The surface we are looking at belongs to a polyketide cyclase, and it is mostly greasy: a helix lined with isoleucines and alanines, flanked by proline-rich loops, with an asparagine and an arginine at its polar end. An 85-residue minibinder covers it with two helices.

Here is the target: MLKTQKINIVQEFDAPVDKVFATLSEHENLSKLFAPAKVTRISNGKDARNGVGSARKMSIPLTPSFVETNLVYKENELIEYAITSGISPIKGHRGVMKFTDLGNNRTRLDYTISFKGRVPFIGPIIKAALQNGVSRGLKKLKF

And here is the starting binder: EQFGSDKELRLLYAMIVTPAIMLAHSAGDLSPEQLREVIDNLEKMIEYLKKQEVENEEQRRIIEEAISLVESLKRELEEILRERQ

In silico complex, binder last:
């Protein structure tokens, strides 16, 4: 049975929303969240470099690669993305980053990642690794 | 999803290797509660793999390698959990 896994992270930053958004919208900065994966930009978006249609290749050594593509892009507000090609241990994947300007040069990020494992029982394993890795990476970001 | 060919079993193996590497990289950051949940799922995955029917030597080898990988990872995590208690 392949159960939907959900990761929900709330992180606040002592930085203005435009700087937080610029940092997290840059595809290759996400390597800090998804270690040990290497993240390489492979395309630009039609209307903005990091906007809708822009994509990154996710590569872990000794494993098949897959591609994540931005599907929704609202500057300083929202990024949504999904796996769109390649070989991945998960399916039904969606990432959502919602940015809220808190005023006083502070920003709130609400980050949701949802997916199912393609093989029984790997979903919770991937969830644990992603939750800790993404949380750690977010806390270490500099603006 | 059922895996009934040599090619499909090789893909299954590849899909296990990715989370194994992710988990090995992050194992030191997992809480005791997360470790227990992950170990429980590794146990269930071993049982699932043992139930896969094989029709030839190549299929048997692929399943045995997958089981060995998951067992080794489980032992590593059990040791980490023990050290933190």
């Amino acid at each position: 049975m392949l159960k939907t896994q959900k990761i929900n992270i709330v992180q606040e930053f002592d930085a203005p929303v435009d700087k937080v958004f610029a940092t997290l919208s840059e595809h290759e900065n996400l390597s800090k969240l998804f270690a040990p994966a290497k993240v390489t930009r492979i395309s630009n978006g039609k209307d903005a470099r990091n906007g809708v249609g822009s994509a990154r290749k996710m590569s872990i050594p000794l494993t098949p690669s897959f591609v994540e593509t931005n599907l929704v892009y609202k500057e300083n507000e929202l990024i949504e993305y999904a796996i769109t090609s390649g070989i991945s241990p998960i399916k039904g994947h969606r990432g959502v980053m919602k940015f809220t300007d808190l005023g006083n040069n502070r920003t709130r990020l609400d980050y949701t990642i949802s997916f199912k494992g393609r093989v029984p029982f790997i979903g919770p394993i991937i969830k644990a690794a992603l939750q800790n890795g993404v949380s750690r990476g977010l806390k270490k970001l500099k603006f | 999803e059922q895996f009934g060919s040599d090619k499909e079993l090789r893909l299954l193996y590849a899909m296990i290797v990715t989370p194994a590497i992710m988990l090995a990289h992050s194992a030191g950051d997992l809480s005791p509660e997360q470790l227990r949940e992950v170990i429980d799922n590794l146990e269930k995955m071993i049982e699932y793999l043992k139930k896969q029917e094989v029709e030839n030597e190549e299929q048997r080898r692929i399943i045995e390698e997958a089981i060995s990988l998951v067992e080794s990872l489980k032992r590593e995590l059990e040791e980490i959990l023990r050290e933190r208690q």

Structures and outcomes alike are computed rather than measured, with each effect resting on how a structure prediction model rates the interface. Each mutant is made from the running best, initially this starting design, and residues are the binder's unless I assign them to the target.

We begin on the second helix with E37→Y and M45→Q, and predicted binding is much weaker. Y37 settles against the target's P124, which glutamate only grazes. But where methionine lies against the target's F121 and I122, glutamine keeps just F121. A polar amide probably suits this oily spot poorly.

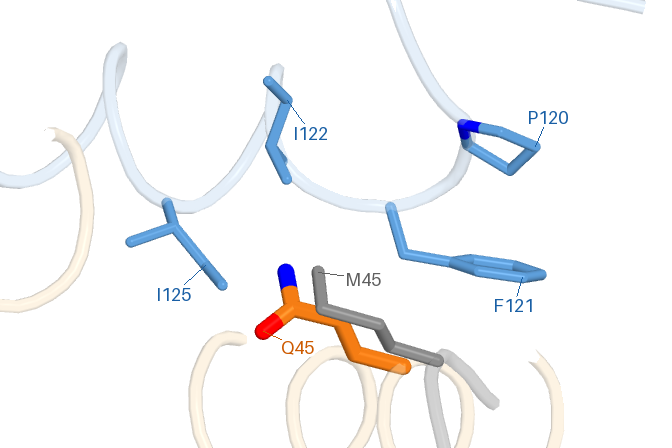
M45→Q beside the target's F121 and I122, with the old side chain gray, the new one orange and target residues blue. Here and below, any dashes link polar atoms that lie close in one sampled model; the text follows the consensus of the predictions, so the two can differ.

With H25→K and V38→Y, the design is far less likely to bind, by the model. H25 ordinarily rests on the target's A35 and P36, and V38 on the target's I125. The mutant cannot be placed reliably, so crowding by the tyrosine is only a guess.

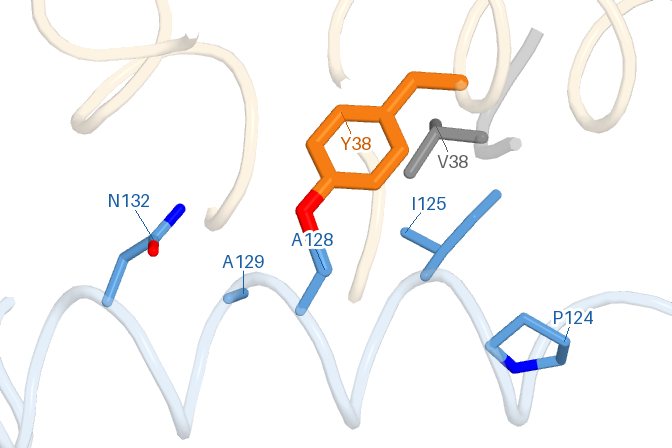
V38→Y near the target's P124, I125 and A128.

Next come P19→W and M45→K, which are expected to hurt badly. The proline nestles among the target's P89, I122 and I126, and the methionine shares I122. No dependable arrangement emerges for the mutant, but a bulky ring and a charge may be too much for this nonpolar patch.

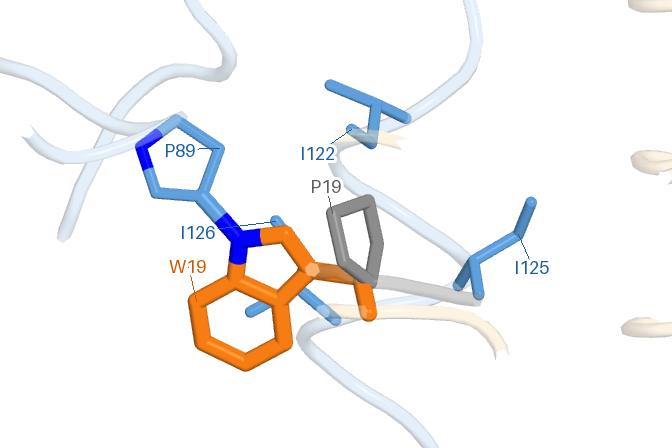
P19→W among the target's P89, I122 and I126.

Pair P19→L with L23→N, and predicted binding falls sharply. Leucine at 19 trades the target's P89 for its I125, while asparagine at 23 nearly lets go of that same isoleucine. The cost could lie in losing proline's compact shape, in putting a polar group beside hydrocarbon, or in both.

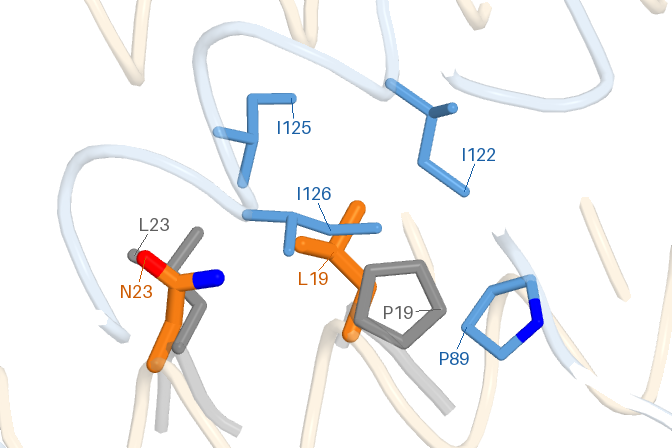
P19→L and L23→N with the target's P89, I122, I125 and I126.

What about N41→F and K44→W? By the model, binding becomes much less likely. Both original residues lean on the target's F121, and N41 also meets its P124 and I125. Aromatic rings might seem natural partners there, but the mutant's position is too uncertain for contacts to explain the result.

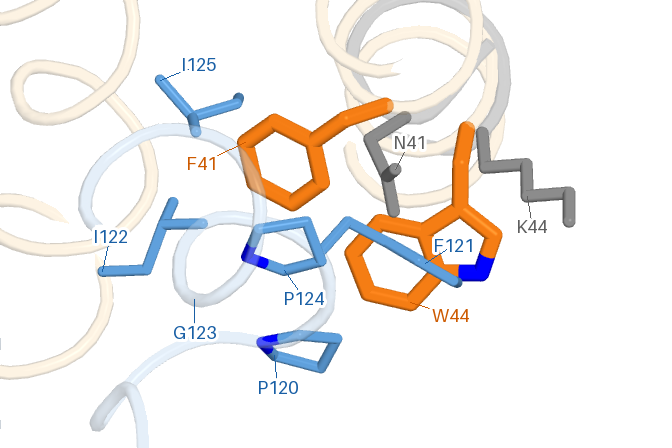
N41→F and K44→W, laid onto the earlier design's pose, near the target's F121, P124 and I125.

On the first helix, M15→E and T18→Y make predicted binding far weaker. Glutamate gives up methionine's contact with the target's V119, though it hydrogen-bonds to the backbone of the target's R118. Tyrosine reaches further than threonine, to the target's I60 and F66. Partly burying a charge may outweigh these gains, and P19 and S26 lose contacts too.

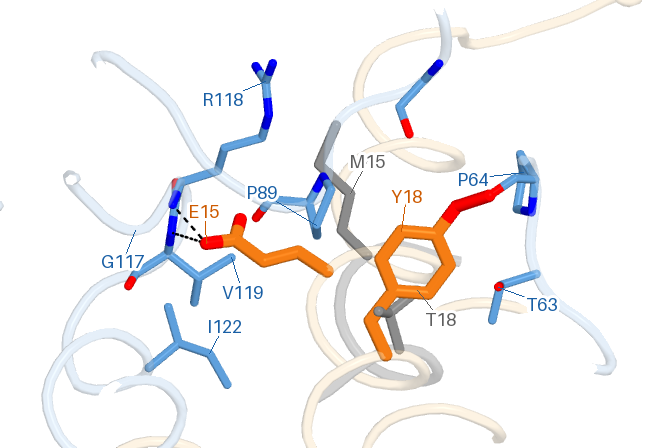
M15→E and T18→Y with the target's T63, P89, R118 and V119.

The replacements D29→E and L30→V are expected to hurt. Glutamate preserves the salt bridge to the target's R136, but the backbone hydrogen bond to its N132 disappears. Position 30 shifts from the target's A128 to its N132. Keeping the charge seems insufficient to keep this end seated as before.

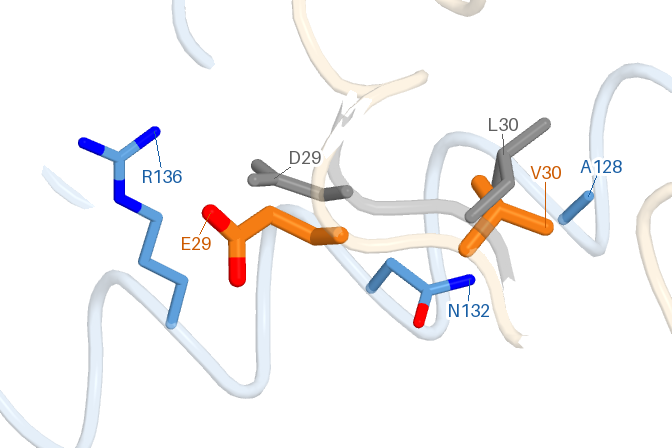
D29→E and L30→V beside the target's A128, N132 and R136.

The mutant carrying I21→Y and E37→R is much less likely to bind, by the model. Tyrosine retains isoleucine's contact with the target's I60 and adds its L62, while position 37, already marginal, has no lasting partner. These contacts do not explain so large a drop.

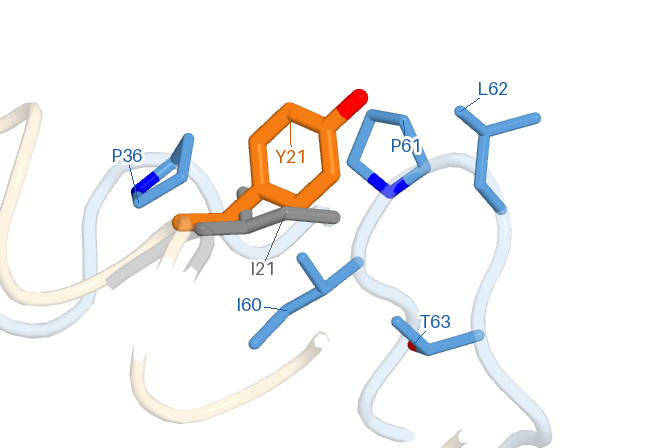
I21→Y near the target's I60 and L62.

Now take M15→F and D29→Y: predicted binding is stronger. Phenylalanine keeps methionine's contacts with the target's P89, R118 and V119 and extends to its I87 and S88. Tyrosine gives up the salt bridge and lies against the target's R136, with the backbone hydrogen bond to its N132 intact. Broad rings plausibly cover both sites better, though we cannot divide the credit. This becomes the running best, and both replacements carry forward.

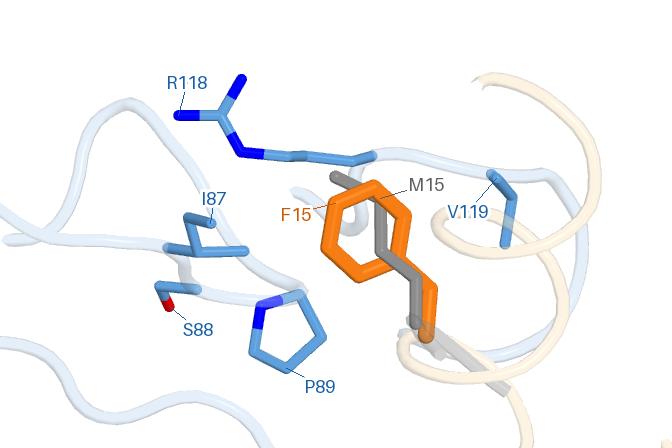
M15→F against the target's I87, S88, P89, R118 and V119.

On that background, L30→Y and Q34→M are expected to hurt a great deal. Tyrosine keeps leucine's partners and adds a hydrogen bond to the backbone of the target's A129, and methionine rests on its A128. Yet S26 comes off the target's A129 and V38 off its I125, suggesting that the local gains disturb neighbouring packing.

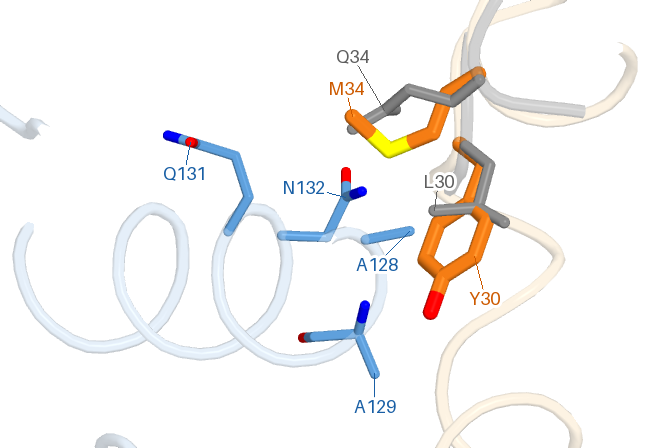
L30→Y and Q34→M with the target's A128, A129 and N132.

Predicted binding is weaker with L30→M and Y48→Q. Position 30 holds on to the target's A128 but exchanges its N132 for A129. Glutamine still meets the target's P120 and F121, although it presumably covers those rings less well than tyrosine does.

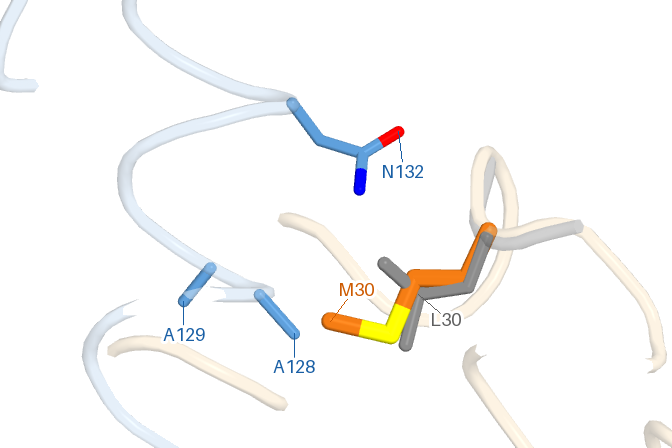
L30→M beside the target's A128, A129 and N132.

V38→I together with K44→E leaves the design less likely to bind, by the model. Although isoleucine is larger, it only brushes the target's I125, where valine sits snugly, and N41 loses that partner too. Glutamate stays on the target's F121, as lysine does. One extra carbon may upset the fit, but the reversed charge could also matter.

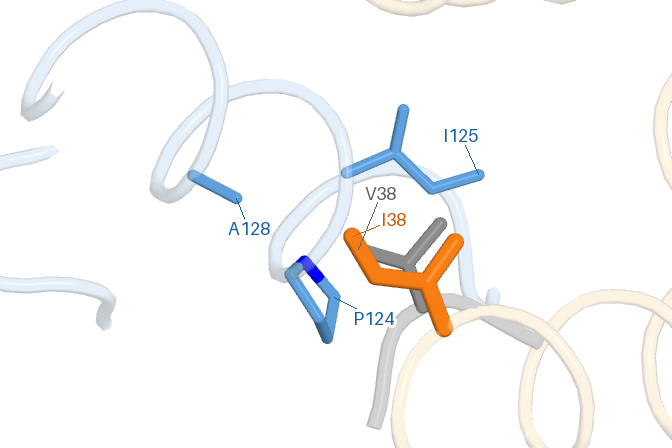
V38→I near the target's I125 and A128.

With L12→F and H25→F, we get much weaker predicted binding. Position 12 still touches the target's V119, while position 25 keeps the target's P36 and loses its A35. That is little visible change for such an effect; histidine's smaller, polar ring may matter in ways the contacts miss.

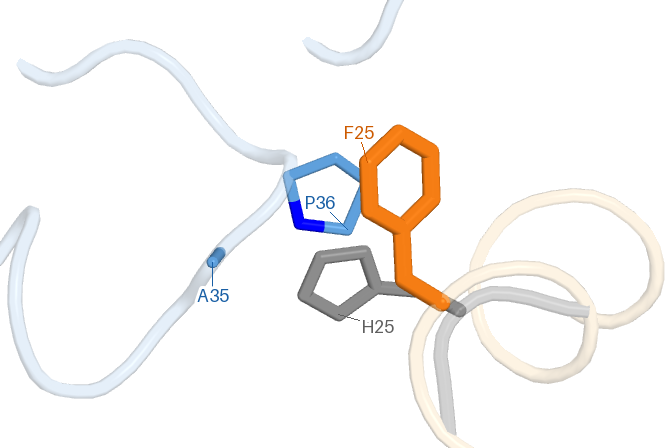
H25→F with the target's A35 and P36.

I16→F and L23→V leave predicted binding about the same. Phenylalanine closes in on the target's V119 and I122, which isoleucine hardly reaches, and valine adds the target's A129 while keeping its I125. Meanwhile L12, S26 and Y48 each give up some contact, so gains and losses may cancel. Neither replacement is kept.

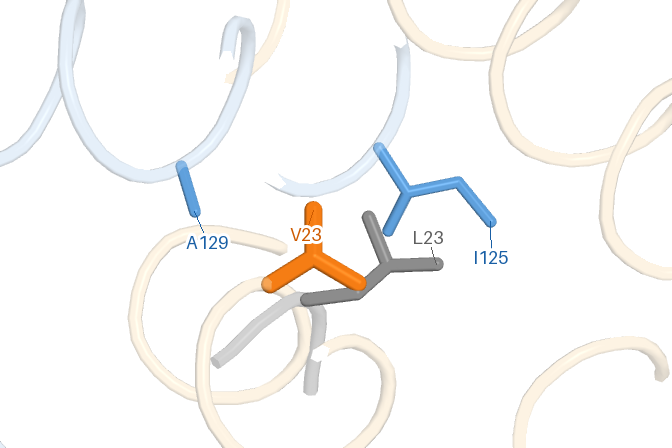
L23→V beside the target's I125 and A129.

Then we have S26→Q and M45→L, which are expected to help. Glutamine keeps serine's contact with the target's A129 and stretches to its N132, while nearby Y29 gains a hydrogen bond to the target's R136. Leucine leaves the target's F121 but stays on its I122, the reverse of what glutamine does at 45. I infer that longer polar reach at 26 and a nonpolar side chain at 45 suit their surroundings, though neither is tested alone. Both join the running best.

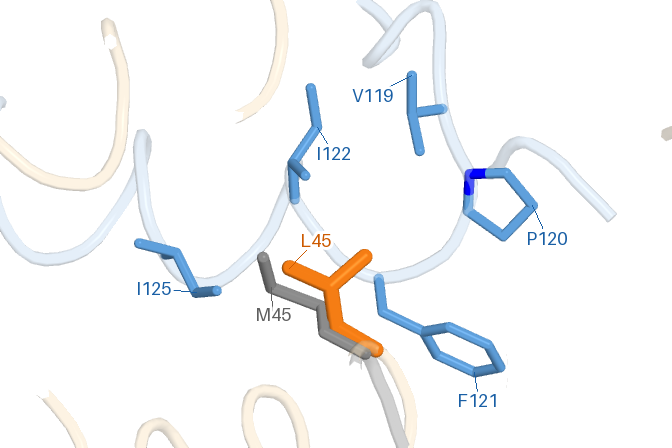
M45→L among the target's V119, F121 and I122.

From there, L12→M and Q85→A make no real difference to predicted binding, and are left behind. Methionine takes over leucine's contact with the target's V119, and position 85, at the binder's tail, has no stable partner either way. Some packing along the second helix slips, including L45 on the target's I122, without evident cost.

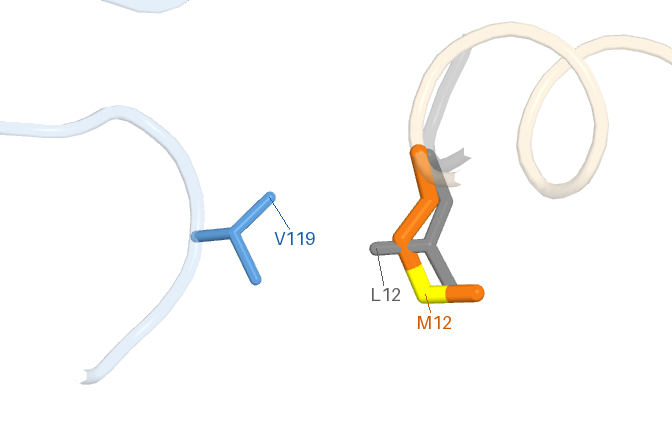
L12→M next to the target's V119.

The mutant with E37→F and N41→Q is about as likely to bind as the running best, by the model. Phenylalanine makes fuller contact than glutamate with the target's P124, and glutamine, like asparagine, meets its P124 and I125. Neither is adopted, but tolerance of a ring at 37 hints that M45→Q is the costlier replacement in our first mutant.

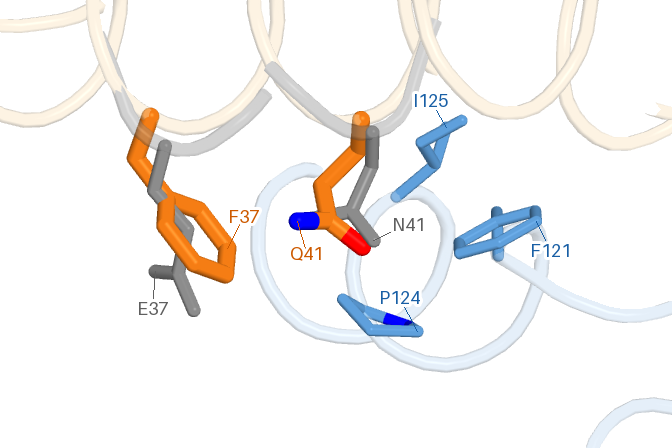
N41→Q and E37→F with the target's F121, P124 and I125.

For T18→Q and L23→A, predicted binding is essentially unchanged. Glutamine keeps threonine's contacts with the target's T63 and P89 and adds its I60, while alanine largely withdraws from the target's I125. The two may offset each other, or both may matter little. The running best stands.

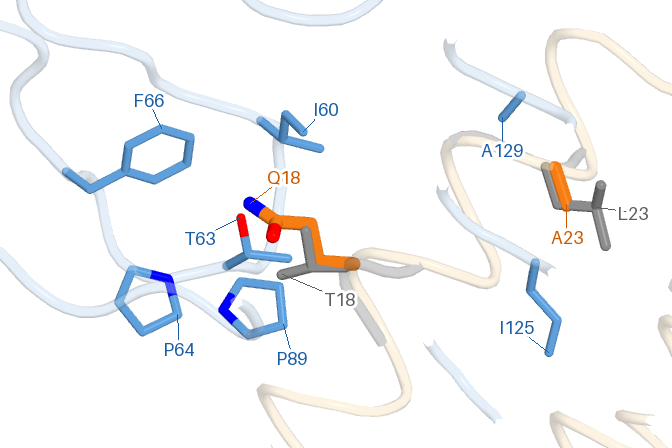
T18→Q and L23→A near the target's I60, T63, P89 and I125.

So the best design overall carries M15→F, S26→Q, D29→Y and M45→L. Its predicted binding is stronger than the starting design's, and its interface is modelled with confidence.

Here is its sequence: EQFGSDKELRLLYAFIVTPAIMLAHQAGYLSPEQLREVIDNLEKLIEYLKKQEVENEEQRRIIEEAISLVESLKRELEEILRERQ

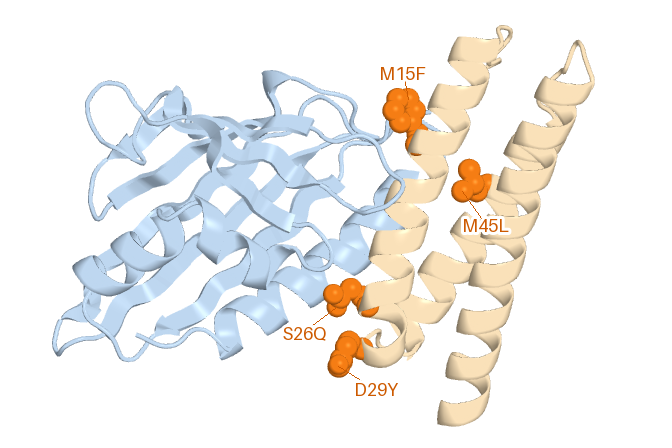
The whole final complex, with the target pale blue, the binder pale orange and side chains that differ from the start as orange spheres.

What, then, does this target want? Since the replacements come in pairs, any lesson about a single position is an inference. The predictions favor a closely fitted nonpolar core: an aromatic ring at 15 spanning the target's loops around P89 and V119, compact proline at 19 against its I122 and I126, valine at 38 on its I125, and leucine at 45 beside its I122. Around that core, they favor keeping H25 on the target's A35 and P36, L30 on its A128, and Y48 on its P120 and F121. At the polar end they favor glutamine at 26 and tyrosine at 29, facing the target's N132 and R136, with no salt bridge required.

Positions 12, 16, 18, 23, 37 and 41 each tolerate some change without a predicted gain. What the predictions discourage is charge at 15, charge or polarity at 45, extra bulk at 19 or 38, and new contacts bought at the expense of the packing already there.